Biochemist: The target is an ATP-binding protein from Actinomycetes, possibly just one domain of it.

Target sequence: MSAHPTPVLILLCGLPGSGKTTLAKRLAREIPAVRLCPDEWMDDLGIDLFDEGARERLERRFWGHAQELLGLGQTVVLEFGFWGRAERDEKRTAARGLGVGVELWYLAVPVEELARRLEARGRGPGTVPVGRELLEEYVKVFQAPDEEELTLFDTPRRSDLSEGE

Starting 77-residue minibinder: SELEELRREIKRRLGRYAEEFISFVEKYKIKNDEEARKAFRKLIEYLRERGLAKVSEYFVANLDYFFKRLYKILKEE

Predicted starting complex, target first:
């Protein structure tokens, strides 16, 4: 019947509270796509979310797995945070080498709104307690994509899905 | 000791960054709370400059938590 669209590597980029998980779940349902979310898998496997060594190993395995899925024609969403320009460049260059599409979905949310959302999230089990001071440090270390960087990625095919109203 | 237990916890959570983090905190010679905040910000800048682009929510939260605990122990000496 219809041809399958070319697979796309989708990078979700944003700070805590920006809505990445909600968007990722929508993308998974609607495109469809496979989500690779380290937090979810670490929690499911009983791995301490604060164990950076385990997180690094899992993200490396996920990256290898993503490339296998893309090679089989499957669109993949990576929920690694993508705070760093170098990591975004690495994934983009690799996707280009595989001959697949690559999109960066940057969820730019003003810091005051992030603060409000994170306060409402509370200090439940398994969450990082993020006060204003820590949030400000997050903002300082976050390498926000600029317009020039965004032009290096393919225009999101389903940008309508970011309208999660 | 409290310091030894903290070092083990840092190694468990920070993995390969643990020794560099500990060495940075010990070398910076923090003397008061104002200097402590400056030192934490310098640590973040240091990690960024060394190509540690994988600086994320849990990693920064770990650094903040451990930095405050190490600073408290070292200040009391």
């Amino acid at each position: 019947m219809s041809a399958h669209p070319t697979p796309v590597l989708i990078l979700l980029c944003g700070l805590p509270g920006s809505g990445k998980t909600t968007l990722a779940k929508r993308l998974a349902r609607e495109i469809p796509a496979v989500r690779l979310c380290p937090d979810e898998w670490m929690d499911d496997l009983g791995i301490d979310l604060f164990d950076e060594g385990a997180r690094e190993r899992l993200e490396r395995r996920f990256w290898g797995h993503a490339q296998e899925l893309l090679g089989l024609g499957q669109t993949v969403v990576l929920e690694f945070g993508f705070w760093g320009r170098a990591e975004r460049d690495e994934k983009r260059t690799a996707a280009r080498g595989l001959g697949v599409g690559v999109e960066l979905w940057y969820l730019a949310v003003p810091v005051e709104e992030l603060a409000r959302r994170l306060e409402a999230r509370g200090r439940g089990p398994g969450t990082v307690p993020v006060g204003r001071e820590l949030l400000e440090e997050y903002v300082k270390v976050f390498q926000a994509p600029d317009e020039e960087e965004l032009t290096l990625f393919d225009t999101p095919r389903r940008s309508d899905l970011s309208e999660g109203e | 000791s409290e310091l030894e237990e903290l070092r083990r916890e840092i190694k468990r959570r920070l993995g390969r960054y643990a020794e560099e983090f500990i060495s940075f905190v010990e070398k910076y010679k923090i003397k008061n709370d104002e200097e402590a905040r400056k030192a934490f910000r310098k640590l973040i800048e240091y990690l960024r400059e060394r190509g540690l682009a994988k600086v994320s929510e849990y990693f920064v939260a770990n650094l903040d938590y451990f930095f405050k605990r190490l600073y408290k122990i070292l200040k009391e000496e």

Where does it sit?

Structural biologist: On target helices rich in acidic residues, including E52, E56, E133 and E137, and loops bearing F50 and W83. All structures and binding effects here come from prediction, not laboratory measurement.

Biochemist: The first candidate changes D to L at position 33, K to R at 54, S to N at 56 and E to A at 57. What happens?

Structural biologist: Predicted binding is improved, making this the parent. Binder A57 loses a salt bridge to target R121 but still nestles against P16, W83 and Y138. Binder N56 gains a hydrogen bond to target E52, R54 keeps the bridge to E59, and L33 makes no lasting contact. No single mutation can take the credit.

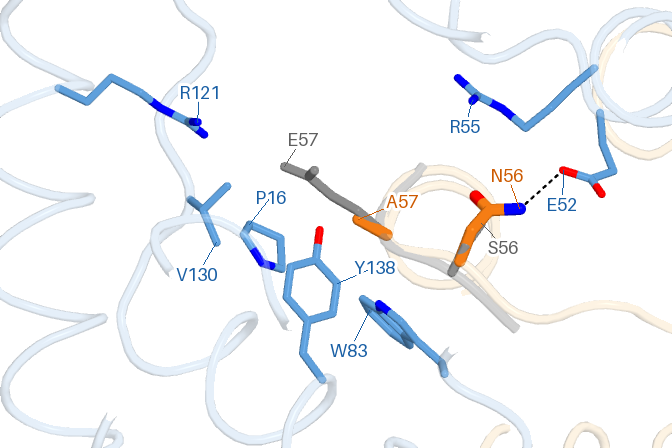
E to A at 57 and S to N at 56 near target E52, W83 and Y138, with old side chains gray, new ones orange and target residues blue. Only one of the repeated predictions is pictured each time, with dashes for its possible hydrogen bonds; the text follows the consensus of the predictions, so the two can differ.

Biochemist: And V to A at position 25 with A to K at 53?

Structural biologist: The pair ranks better and is carried forward. Binder position 25 stays off the target, while loop residue K53 newly reaches target A86 and E87 and pairs with E90. That charge match is a plausible, unisolated cause.

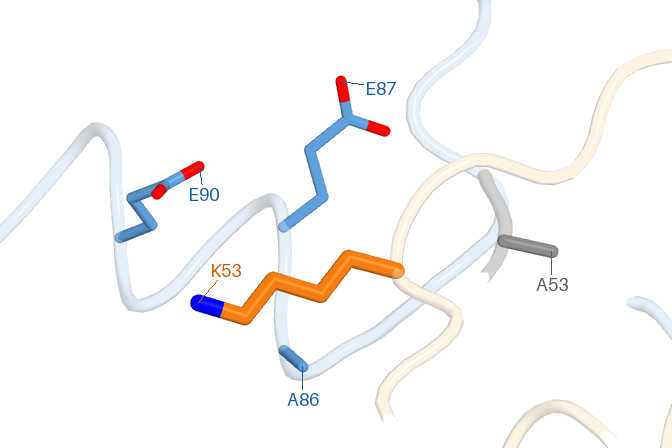
A to K at 53 near target A86, E87 and E90, with the old binder laid onto the new pose.

Biochemist: What about Y to N at position 58 and N to S at 62?

Structural biologist: Predicted binding is reduced, so the parent stays. In the binder's fourth helix, Y58 lies against target D39, L49, F50, R55 and V128, whereas asparagine reaches only L49 and F50. Binder S62 also forfeits a hydrogen bond to F50's backbone. Both shorter side chains cover less surface.

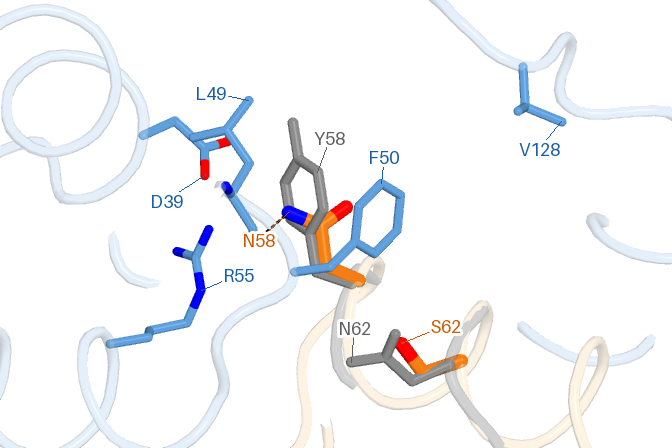
Y to N at 58 and N to S at 62 near target L49, F50 and V128.

Biochemist: R to E at position 12, R to K at 16, I to W at 44 and K to H at 53?

Structural biologist: This candidate ranks far worse. Binder positions 12 and 53 lose their salt bridges to target D48 and E90, and binder R48 lets go of V141 and Q143. Binder K16 and W44 retain their partners, E56 and V141. Losing positive charge beside an acidic surface probably contributes.

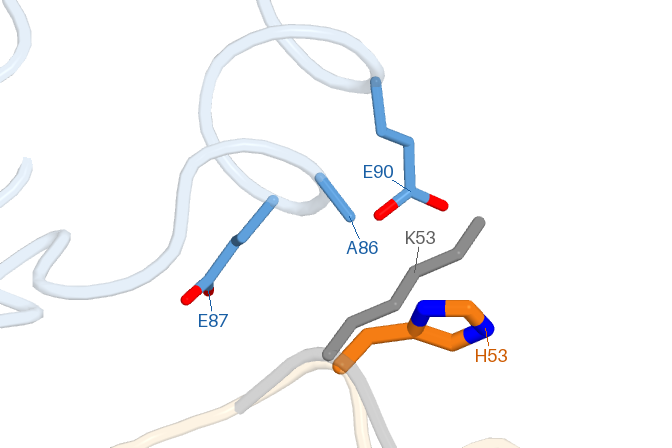
K to H at 53 near target A86, E87 and E90.

Biochemist: How do R to L at position 48 and Y to K at 58 fare?

Structural biologist: They are computed to be strongly unfavorable. Binder L48 cannot replace arginine's hydrogen bond to the target's V141 backbone. Binder K58 pairs with target D39, but loses V128 and brings its charge near R55, which may repel it.

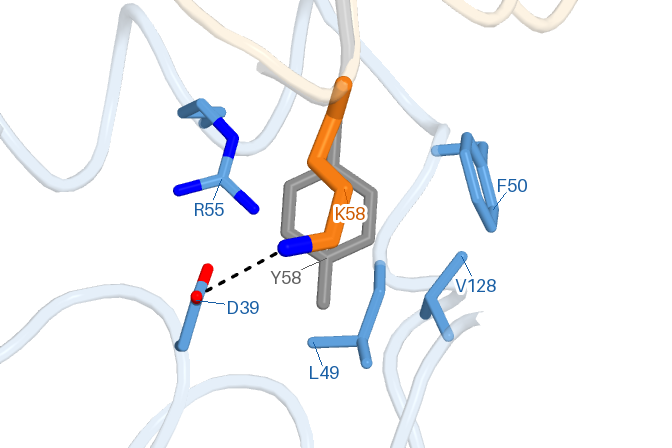
Y to K at 58 near target D39, F50 and R55.

Biochemist: R to Y at position 13 alone?

Structural biologist: Predicted binding is essentially unchanged, and the parent stands. In the binder's first helix, tyrosine preserves the contact with target F50 and the backbone hydrogen bond to E52. It adds a hydrogen bond to D48, perhaps offsetting the salt bridge binder R12 loses there.

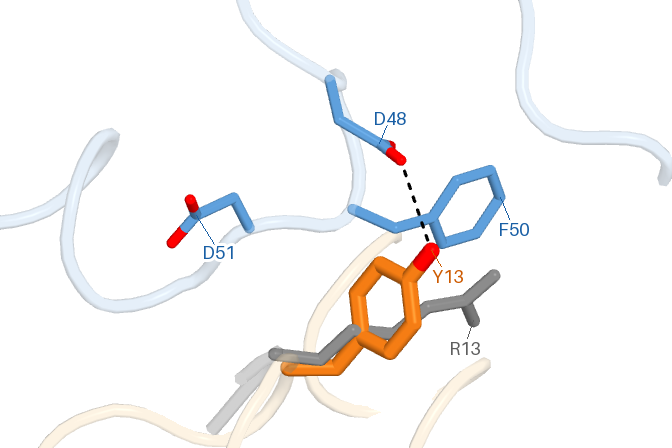
R to Y at 13 near target D48, F50 and D51.

Biochemist: R to K at position 37 with D to F at 64?

Structural biologist: This is computed to be favorable and becomes the parent. Binder K37 keeps the bridge to target E133. Where aspartate touched only target L134, binder F64 spreads across E133, L134 and E137, and neighboring Y65 joins in at L134. Replacing an acid with a ring between glutamates may ease repulsion and improve packing.

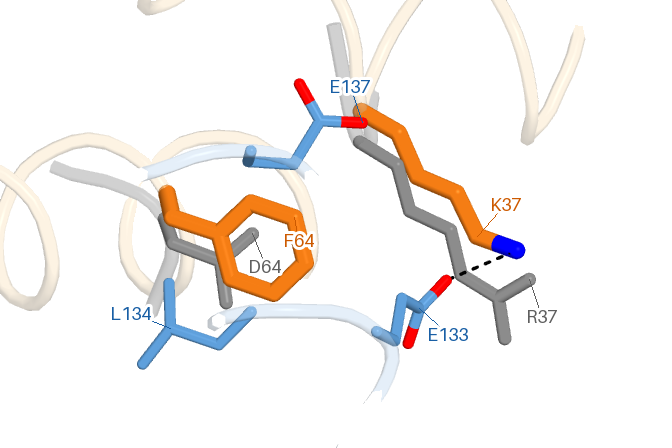
R to K at 37 and D to F at 64 near target E133, L134 and E137.

Biochemist: Take R to Q at position 13, R to E at 16, Y to L at 17 and Y to M at 65.

Structural biologist: Predicted binding is greatly reduced. Binder Q13 holds only target F50, losing D48 and E52. Binder positions 16, 17 and 65 disengage from target E56, E52 and L134, respectively. The cost may be shared among these losses.

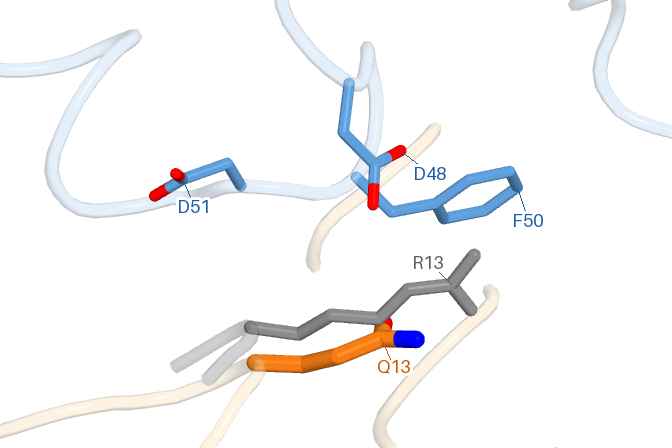
R to Q at 13 near target D48, F50 and D51.

Biochemist: L to K at position 3 and F to A at 67?

Structural biologist: They rank worse. Neither binder position has a stable target contact before or after, so contacts don't explain it. Removing hydrophobic bulk might loosen the binder's own fold.

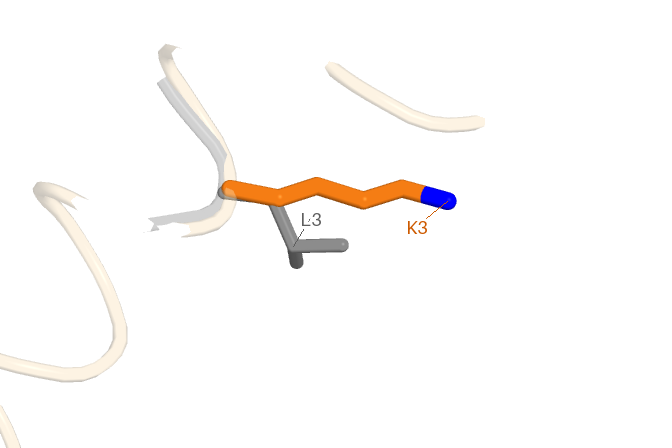
L to K at 3, with no target residue near enough to draw.

Biochemist: What does F to M at position 59 do?

Structural biologist: Predicted binding is sharply reduced. Either side chain rests on target E52, but binder K53 slips off A86 and E87, and R41 off V141. The rigid ring may help orient the binder in a way flexible methionine cannot.

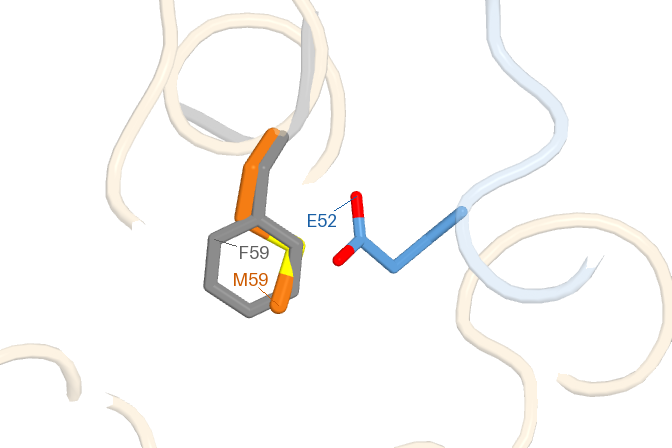
F to M at 59 beside target E52.

Biochemist: And F to L at position 40?

Structural biologist: It ranks better, giving a new parent. In the binder's third helix, phenylalanine presses on target E137 and V141, while leucine only grazes them. Binder K37 shifts its packing toward E137, and K68 loses its bridge to E133. The contacts offer no clear reason for the gain.

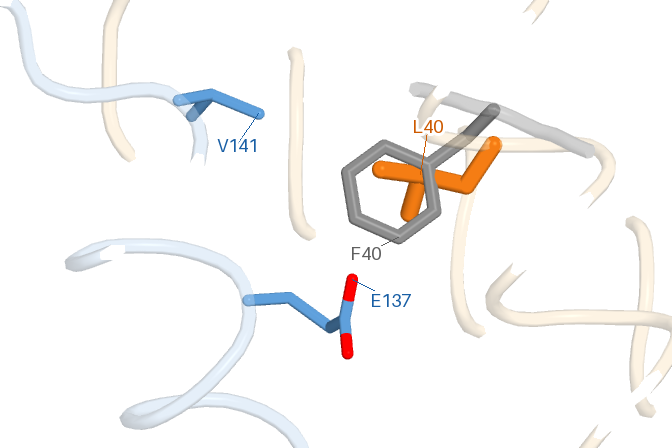
F to L at 40 near target E137 and V141.

Biochemist: V to E at position 60?

Structural biologist: That is computed to be very unfavorable, and the complex can no longer be placed reliably. Binder V60 sits against target Y138, so glutamate would presumably bury a charge in a largely nonpolar spot.

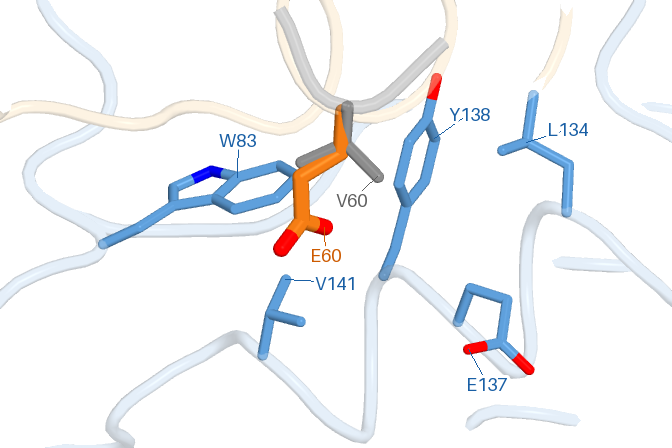
V to E at 60, laid onto the earlier pose, near target W83, L134 and Y138.

Biochemist: R to N at position 12, R to I at 48, R to K at 54 and Y to W at 58?

Structural biologist: The combination ranks worse. Binder W58 keeps tyrosine's partners and adds target T127, but positions 12 and 48 lose their polar links to D48 and V141. Binder position 54 swings from target E52 and E59 to E87 and E90, while K53 loses both of those. The two lysines may compete.

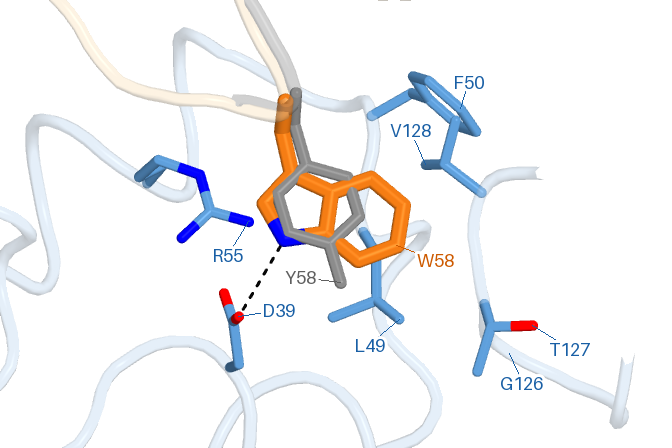
Y to W at 58 near target D39, F50 and T127.

Biochemist: R to S at position 54 by itself?

Structural biologist: Predicted binding is about unchanged, so the parent remains. Salt bridges to target E52 and E59 give way to a hydrogen bond with E59, while binder Y17 picks up E56. The bridges appear replaceable.

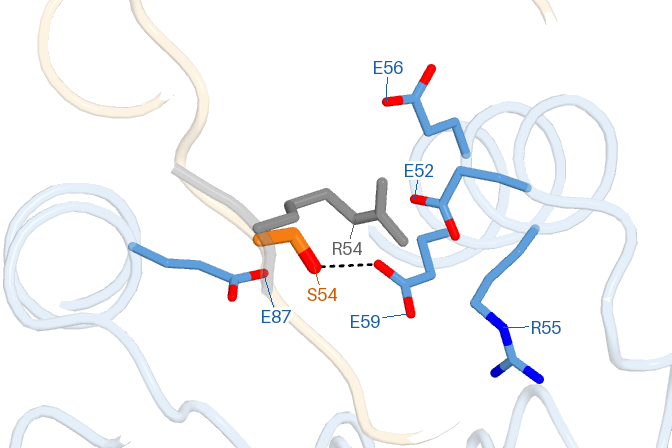
R to S at 54 near target E52, E56 and E59.

Biochemist: R to M at position 54 with Y to T at 58?

Structural biologist: It ranks level with the parent and isn't kept. Binder M54 trades salt bridges for packing on target E56 and E59. Binder T58 covers less than tyrosine but hydrogen-bonds to target E52 and R55, and F59's backbone and N62 also bond to E52. This polar network may compensate.

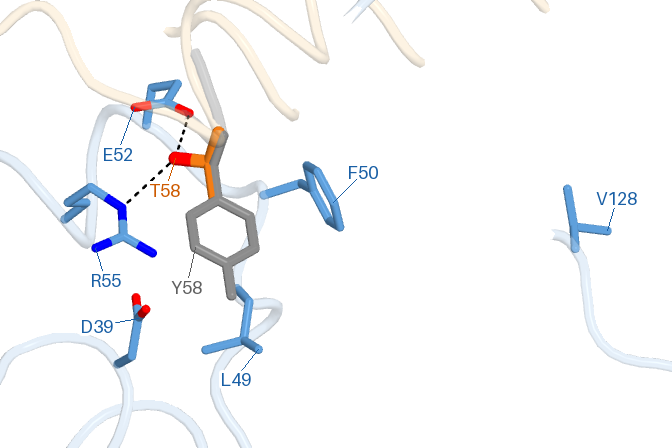
Y to T at 58 near target F50, E52 and R55.

Biochemist: R to N at position 54 and F to N at 59?

Structural biologist: Predicted binding is reduced. Binder N54 swaps its bridges for a hydrogen bond to target E59, and N59 bonds to E52 as binder N56 releases it. Since position 54 tolerates serine, the missing ring is the likelier cause.

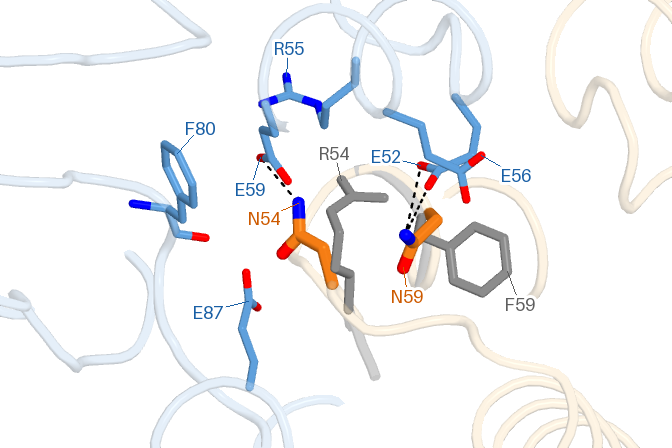
R to N at 54 and F to N at 59 near target E52, E56 and E59.

Biochemist: Which design is best overall?

Structural biologist: The parent that gained L40. It ranks far better than the start, with a confidently predicted interface, and also carries A25, L33, K37, K53, R54, N56, A57 and F64.

Final sequence: SELEELRREIKRRLGRYAEEFISFAEKYKIKNLEEAKKALRKLIEYLRERGLKRVNAYFVANLFYFFKRLYKILKEE

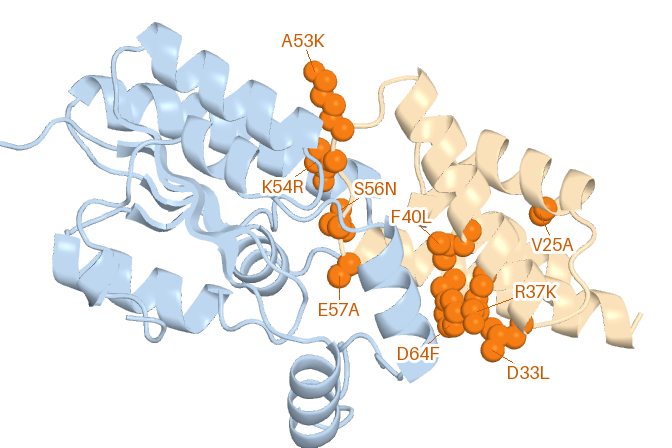
The final complex, target pale blue and binder pale orange, with side chains that differ from the start as orange spheres.

Biochemist: So what does this target want?

Structural biologist: The predictions favor a mostly nonpolar fourth helix: small A57 and hydrophobic V60 against target Y138, a ring at 59 beside E52, and F64 over L134. Binder Y58 packs broadly around target F50, though threonine can serve alongside M54.

Around that, they favor positive binder residues facing target acids: R12 at D48, R16 at E56, K37 at E133 and K53 at E90. Binder R48 supplies a hydrogen bond to V141's backbone, and leucine is preferred to phenylalanine at 40. Binder positions 13 and 54 allow some variation.

The clearest changes to avoid are glutamate at 60 and methionine at 59. Evidence from combined mutations also argues against removing the arginines at 12 and 48, or stripping hydrophobic residues away from the interface.